# Shaping a minibinder against a pyridoxamine 5'-phosphate oxidase family protein

This site poses a problem of mixed chemistry: nonpolar patches lie among lysines and arginines, many of them on loops. A binder has to cover the greasy surface while leaving the nearby charges with either water or a polar partner. The target is a pyridoxamine 5'-phosphate oxidase family protein from Pseudomonadota, and the binder is a helical miniprotein of 76 residues.

Target sequence: MLTQDMKDTLHKQRLGFVATVSETGEPNLSPKGTFVVVDDRTLAFGDIRSPGTIANLCHSPAVEVNFVDPLRRKGFRARGTATIHARDSDIYRLHRARFDRWGTMANRIEHIVLIDVLYAKSLSTPAYDDGAREDDLRAQWSATLLSD

Starting binder: SKKEQMKEEIDKLMEELAEEEDDEDLFDFLFAVPDNLLTLVEGDKDAAILFKAYRKLLTPEQKQRIDDVVRRVFGS

The predicted pose of the binder on its target:
Amino acid sequence: MLTQDMKDTLHKQRLGFVATVSETGEPNLSPKGTFVVVDDRTLAFGDIRSPGTIANLCHSPAVEVNFVDPLRRKGFRARGTATIHARDSDIYRLHRARFDRWGTMANRIEHIVLIDVLYAKSLSTPAYDDGAREDDLRAQWSATLLSD
Amino acid sequence: SKKEQMKEEIDKLMEELAEEEDDEDLFDFLFAVPDNLLTLVEGDKDAAILFKAYRKLLTPEQKQRIDDVVRRVFGS
């Protein structure tokens, strides 16, 4: 399930890329910035204005999310099934406080999407197989991102 | 506190952006910048690096809005 390293990655970079499938079988990949960890088997994000993603999940709840720490060159994928909870539902109310870090912007969340994680896998650069140190990669990629 | 001031500035910024941006994916992507600003005020070293990287992807108008927020919070 979700390991501590995966949760740490999400907390460092909350922008998750959400893969969904349209009713005609077309892939959709959409970034979401409001991800939170509910528990070892559950992720959530707040739908502020994601009508395409919501429509796809209403039709087919199969979902995968990816998170990447670009400085440390590692991340994870989590695959599972989504449930969508409207503002007037008990489940929305139960989870609403998890989004308090975003202040009053969280009041714009129309749906809380819960992802029941069935499969999770760590992703990392091959450099770690060759003995690269995390702190060295962070320093290298920080310098690269700051240069023009 | 600067954290509370940053939250207020982010709420205002996101309300303005929500009224202007119709593209679902662009709006969601831009939401990552405000989260980085919160993390920056909390003292996370990665936040400053990621803020600069995300800022490069913004239009000049969006950059100006973000820079104004940073100036108001950190320049006081």
């Amino acid at each position: 399930m979700l390991t501590q390293d995966m949760k740490d990655t999400l907390h460092k970079q909350r922008l998750g890329f959400v893969a969904t499938v349209s009713e005609t079988g077309e892939p959709n990949l959409s970034p979401k910035g409001t991800f939170v960890v509910v528990d070892d088997r559950t992720l959530a994000f707040g739908d502020i204005r994601s009508p395409g993603t919501i429509a796809n999940l209403c039709h087919s709840p199969a979902v995968e999310v990816n998170f990447v720490d670009p400085l440390r060159r590692k991340g994870f994928r989590a695959r599972g099934t989504a449930t969508i909870h409207a503002r007037d539902s008990d489940i929305y109310r139960l989870h609403r406080a998890r989004f308090d870090r975003w202040g009053t912007m969280a009041n714009r969340i129309e749906h809380i999407v819960l992802i029941d994680v069935l499969y999770a896998k760590s992703l990392s650069t091959p450099a770690y197989d060759d003995g690269a140190r995390e702190d060295d990669l962070r320093a290298q990629w920080s310098a690269t991102l700051l240069s023009d | 506190s600067k954290k509370e001031q940053m939250k207020e500035e982010i709420d205002k910024l996101m309300e303005e952006l929500a009224e202007e941006e119709d593209d679902e994916d662009l709006f969601d992507f831009l939401f990552a910048v405000p989260d980085n600003l919160l993390t920056l005020v909390e003292g996370d070293k990665d936040a400053a690096i990621l803020f600069k990287a995300y800022r490069k992807l913004l239009t000049p108008e969006q950059k100006q809005r973000i820079d104004d927020v940073v100036r108001r919070v950190f320049g006081s």

Every structure and outcome here is computed, and none is measured. Each round makes one or more replacements in the current lead, the best binder so far, which at first is the starting design.

1. F27M, F31R and Y54V together score far below the current lead, and no reliable complex is predicted. In the lead, both helix 2 phenylalanines rest against target I48 and M105, with F27 also reaching target R49 and F31 reaching target T34 and W102. Binder Y54 only grazes the target. Putting a charged arginine into the largely nonpolar surroundings of F31 is a plausible cause, though the three replacements are not separated.

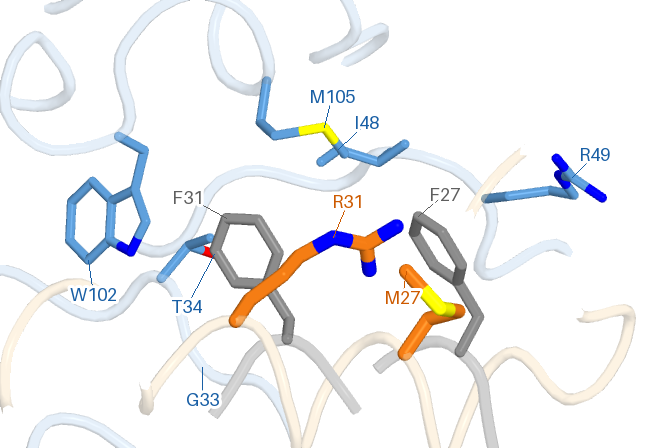
F31R and F27M near target I48, W102 and M105, with old side chains in gray, new ones in orange and target residues in blue. The close-ups each come from a single predicted structure, whose polar contacts are dashed; the discussion ignores those that don't recur across predictions.

2. D35K leaves predicted affinity about the same, and the lead is kept. The helix 2 aspartate forms a salt bridge with target R101, which the lysine merely brushes. Elsewhere, binder E19 gains a salt bridge to target R108, which may offset the loss.

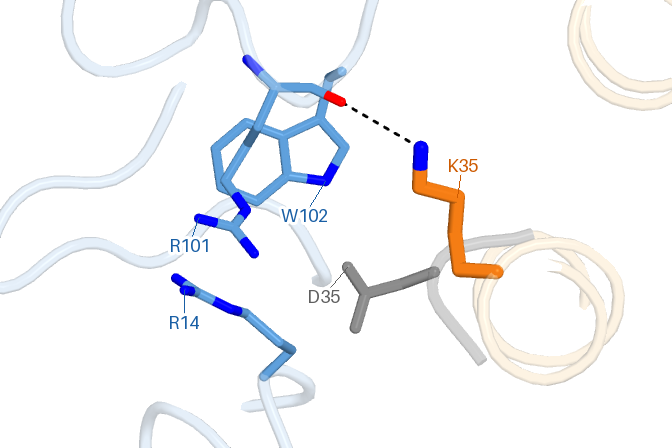
D35K beside target R14, R101 and W102.

3. With D46K, predicted affinity decreases sharply, and the binder has no dependable placement. On helix 3, D46 pairs with target K12, R72 and R138 and lies against target L71. A lysine would face like charges in this basic cluster, so repulsion probably explains why charge reversal costs so much more here than at position 35.

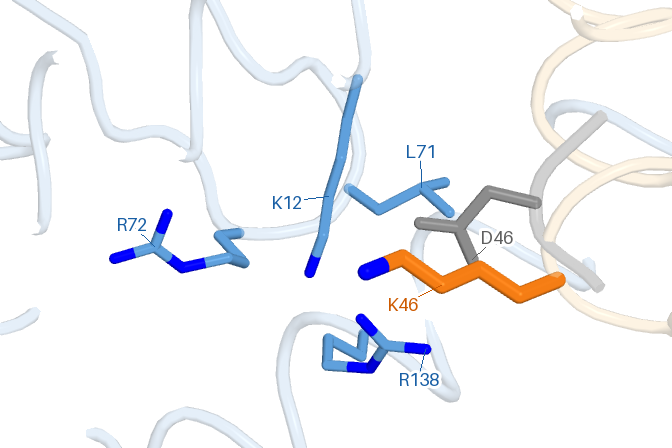
D46K among target K12, L71, R72 and R138.

4. F27H scores level with the current lead and is not adopted. The phenylalanine covers target I48, R49 and M105, while the smaller, more polar histidine only skims I48 and R49. Close packing here appears dispensable, which adds to the suspicion on F31R in round 1.

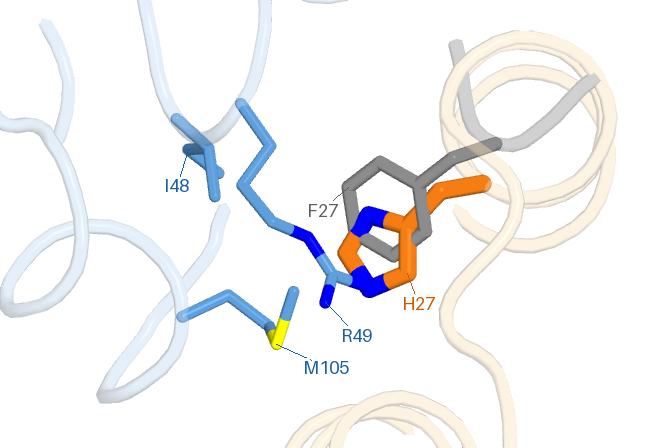
F27H with target I48, R49 and M105.

5. The calculation is indifferent to K7M with Y54F, so neither is kept. On helix 1, methionine settles against target R101, which the lysine hardly reached. On helix 3, removing the tyrosine hydroxyl goes with the loss of faint contacts to target Q13 and L15. These effects may be small, or they may cancel.

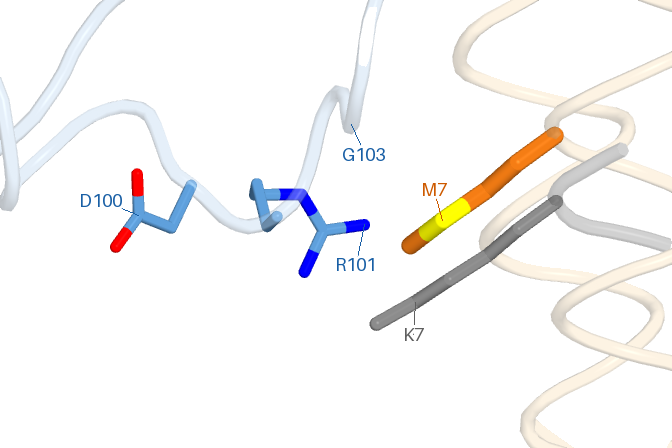
K7M near target D100, R101 and G103.

6. D28Y, E42Q and K45E bring no clear change in predicted affinity, and the lead stands. Binder D28 gives up a salt bridge to target K32 and a hydrogen bond to target S50, and the tyrosine lies loosely near target I48 and M105. Position 42 loses a marginal contact with target R101. The new E45 pairs with target R138, so an added acid by the basic cluster may compensate.

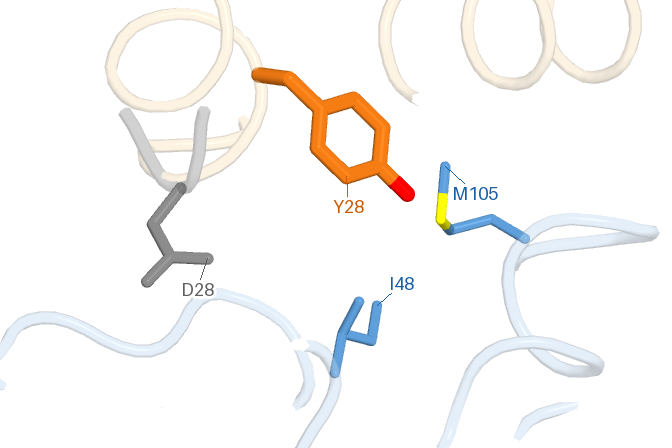
D28Y near target I48 and M105, with the old binder laid onto the new pose.

7. D25K is neither favored nor disfavored, and is set aside. The helix 2 aspartate hydrogen-bonds to target S30 and touches target P31, whereas the lysine finds no lasting partner. Binder E24 also loses its salt bridge to target K32. These polar contacts near the start of the helix seem to contribute little, perhaps because water can replace them.

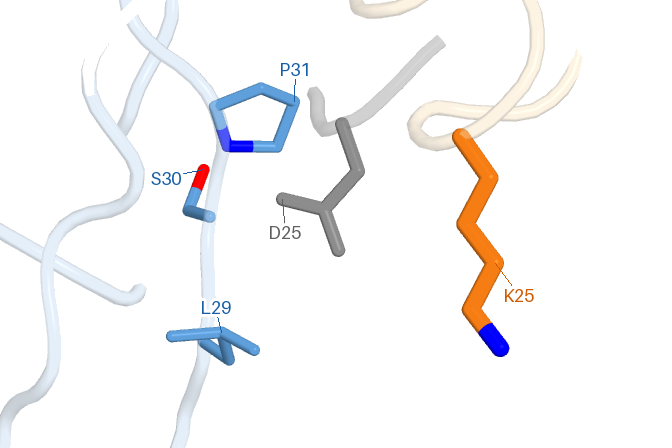
D25K alongside target L29, S30 and P31.

8. Predicted affinity holds steady with F27L, leaving the lead unchanged. Leucine stays against target R49 but lets go of target I48 and M105. Together with the histidine result, this suggests that binder position 27 does not need a full phenyl ring.

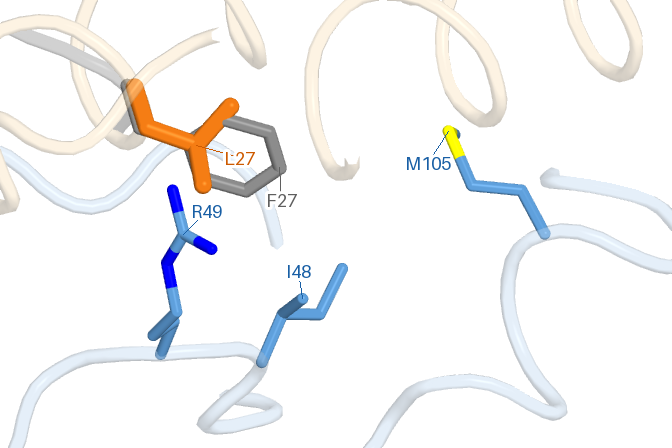
F27L facing target I48, R49 and M105.

9. L38K scores above the current lead and takes its place. The helix 2 leucine scarcely meets target R101, but the lysine donates a hydrogen bond to that residue's backbone. A long, flexible amine can reach a loop carbonyl, even on an arginine, and this probably contributes to the gain. Helix 1 also engages differently, with binder M14 meeting target W102 and binder E15 contacting target T104 and M105.

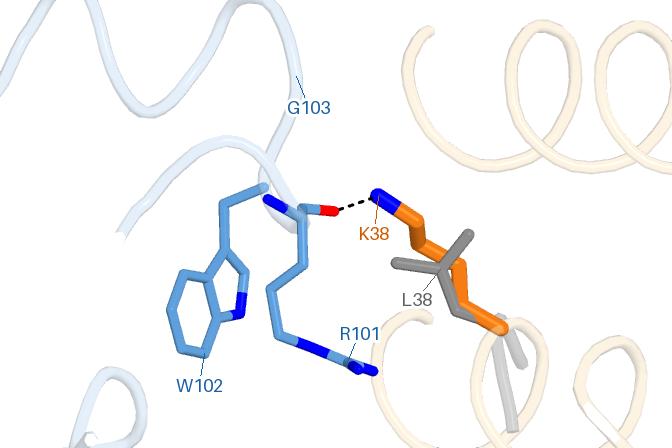
L38K next to target R101, W102 and G103.

10. Predicted affinity increases with D28E, F29Y and P34H, and all three helix 2 replacements join K38 in the lead. E28 keeps the aspartate's packing against target P31 and K32 and its hydrogen bond to the target G33 backbone, but loses the K32 salt bridge. Y29 still lies on target L15 and P31, though no longer on F17. H34 meets target W102, where proline had no stable contact, and binder D35 gains a salt bridge to target R14. Replacing a proline may also regularize the helix, but no single replacement can be credited.

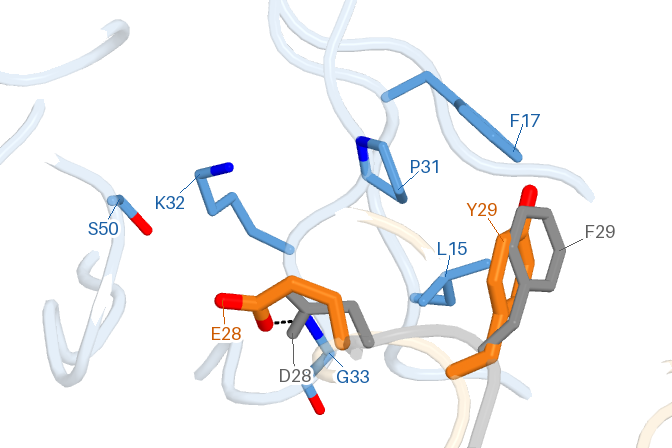
D28E and F29Y with target L15, F17, P31, K32 and G33.

11. N36L is disfavored by the calculation and is dropped. The helix 2 asparagine lightly touches target K12, while leucine leans on target R14. Around it, binder K38 and T39 lose contacts with target R101, and binder D44 loses its salt bridge to target K12. Those losses may outweigh the additions, which include a hydrogen bond from binder T39 to target R14.

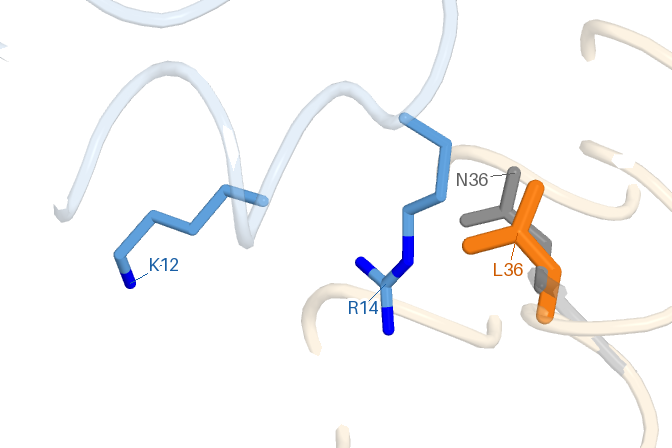
N36L near target K12 and R14.

12. Combining D11E, Y29F and K38E scores far below the current lead, with no trustworthy bound structure. In the lead, D11 only brushes target W102 and G103, and Y29F restores a residue that earlier leads carried. K38E is therefore the likeliest cause, since glutamate cannot donate the lysine's hydrogen bond to the target R101 backbone. Leucine lacked that bond too and still gave a complex, so the negative charge itself, or the combination, may matter.

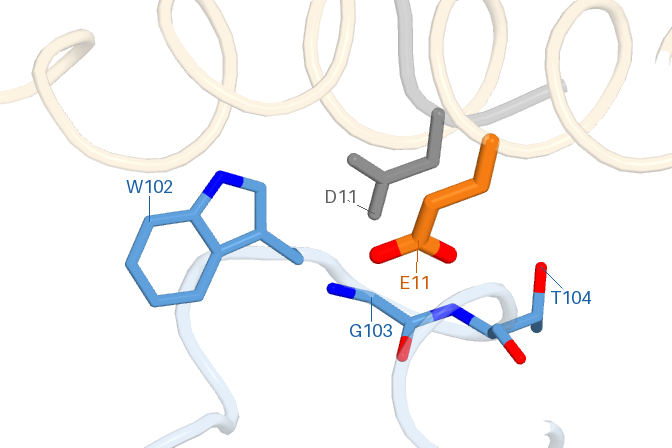
D11E near target W102, G103 and T104, with the variant laid onto the earlier design's pose.

13. A18D, D46E and K56L bring a large decrease in predicted affinity and are not kept. On helix 1, D18 stays against target M105 and adds salt bridges to target R49 and R108. E46 preserves the pairing with target R72 and R138, while L56 on helix 3 loses the lysine's salt bridge to target D148. That loss, or the cost of shedding water from an aspartate beside methionine, could be responsible. New salt bridges alone do not ensure a better prediction.

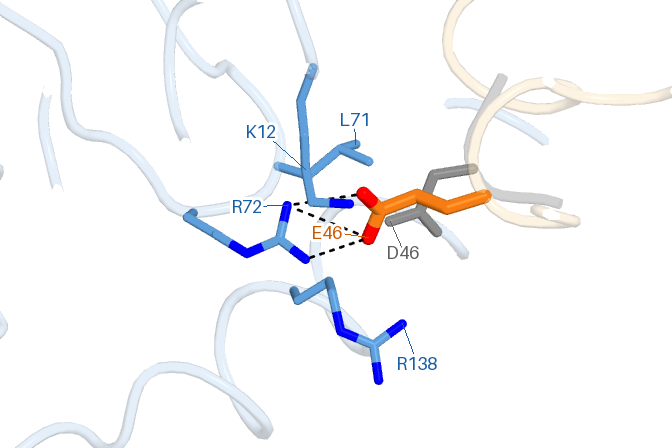
D46E with target K12, L71, R72 and R138.

14. The calculation strongly disfavors E15H, D44E and Y54T, and the lead stays. Histidine keeps the glutamate's contacts with target T104 and M105. However, the loop residue E44 loses the aspartate's salt bridge to target K12, and the short T54 loses the tyrosine's hydrogen bond to target Q13. Binder K45 also ends up near target R72 and R138, suggesting a poorer electrostatic fit for helix 3.

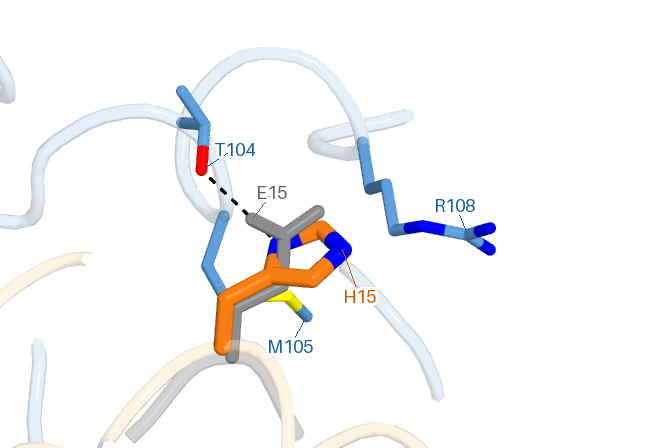
E15H beside target T104, M105 and R108.

15. E24T, E28Q and D46I score far below the current lead and yield no convincing complex. In the lead, E24 is marginal, E28 bonds to the target G33 backbone, and D46 pairs with target R72 and R138. Isoleucine cannot balance those arginines, a likely cause given round 3, although the other replacements may contribute.

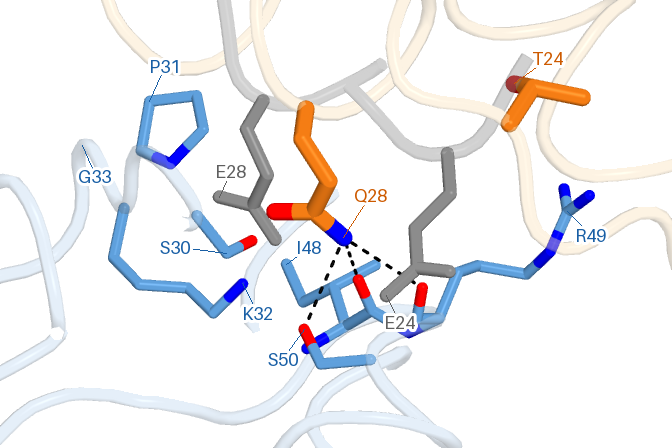
E28Q and E24T near target P31, K32, G33, R49 and S50.

16. D25Q with D46E is favored by the calculation, and both enter the lead. Q25 touches target P31 as the aspartate did, and E46 retains the salt bridges to target R72 and R138. Binder L50 shifts from target L71 to Q13. These modest changes do not clearly explain the gain. Because D46E is acceptable here, the drop in round 13 more likely involves A18D or K56L.

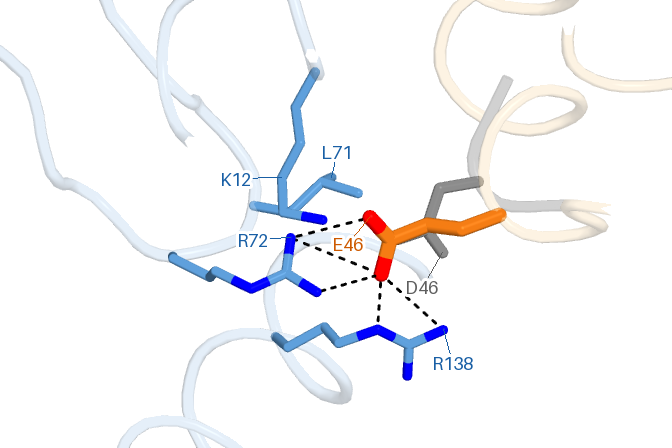
D46E amid target K12, L71, R72 and R138.

17. For F27M, E28Q and E46Y, predicted affinity decreases steeply, and no bound arrangement is credible. The lead is retained, with F27 on target I48, R49 and M105 and E28 on target P31 and K32. Both positions have tolerated other residues, so suspicion falls on tyrosine removing the charge that faces target R72 and R138. Still, F27M and E28Q each appear only in strongly disfavored variants and cannot be cleared.

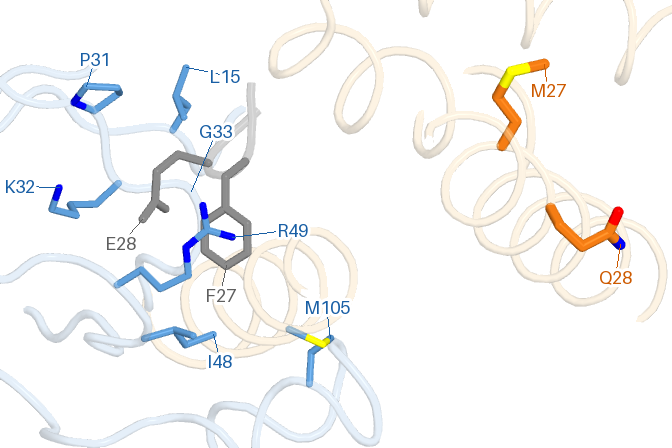
E28Q and F27M near target P31, K32, I48 and M105, with the variant laid onto the earlier design's pose.

18. A32V, N36L and A53I score above the current lead and are carried forward. Where the alanines made little or no contact, V32 on helix 2 reaches target L15 and I53 on helix 3 reaches target L145. Binder L50 also regains target L71. L36 only grazes target K12 and was disfavored alone in an earlier lead, so the larger nonpolar side chains at 32 and 53 are the likelier source of the gain.

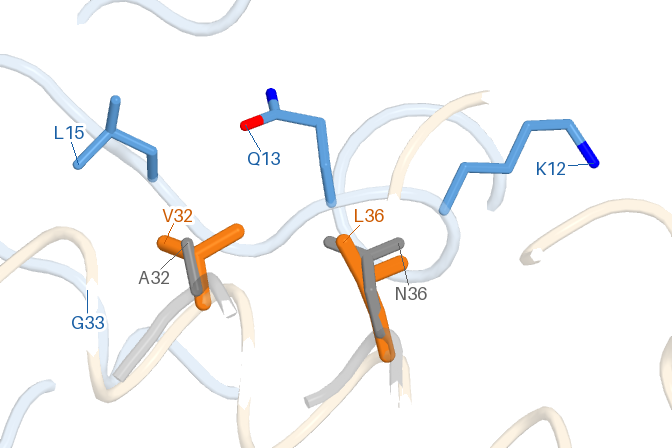
A32V and N36L with target K12, Q13, L15 and G33.

The best design overall is the lead from round 18, carrying D25Q, D28E, F29Y, A32V, P34H, N36L, L38K, D46E and A53I. It scores far above the starting binder, and its interface is predicted with confidence.

Final binder: SKKEQMKEEIDKLMEELAEEEDDEQLFEYLFVVHDLLKTLVEGDKEAAILFKIYRKLLTPEQKQRIDDVVRRVFGS

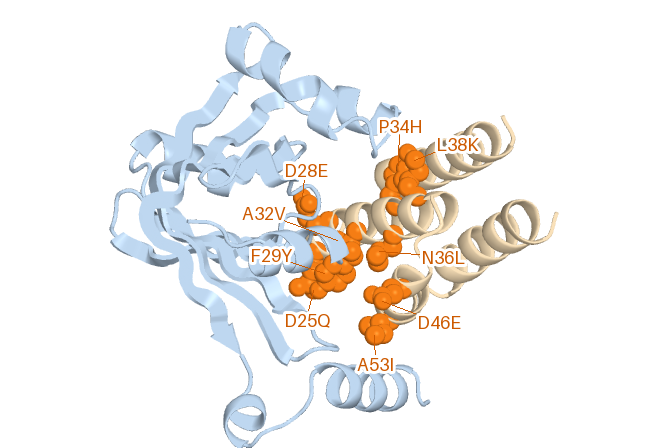
The whole final complex, with the target in pale blue, the binder in pale orange and side chains that differ from the start as orange spheres.

The predictions favor a binder whose helices 2 and 3 carry most of the interface. The clearest preference is for an acid at binder position 46, either aspartate or glutamate, facing target R72 and its basic neighbors. On helix 2, the favored designs keep F31 against target I48, W102 and M105, and they benefit from a lysine at 38 that donates a hydrogen bond to the target R101 backbone.

With less certainty, because they arrive in groups, the predictions also favor side chains that cover nearby nonpolar surface: binder V32 on target L15, H34 on target W102 and I53 on target L145. Binder positions 25, 27 and 35 tolerate the single replacements tried in the starting design. The main change to avoid is loss of the acid at 46. Arginine at 31, acids at 18 or 38, and replacements that break the polar contacts of binder D44, Y54 or K56 also call for caution, as each occurs in a strongly disfavored combination.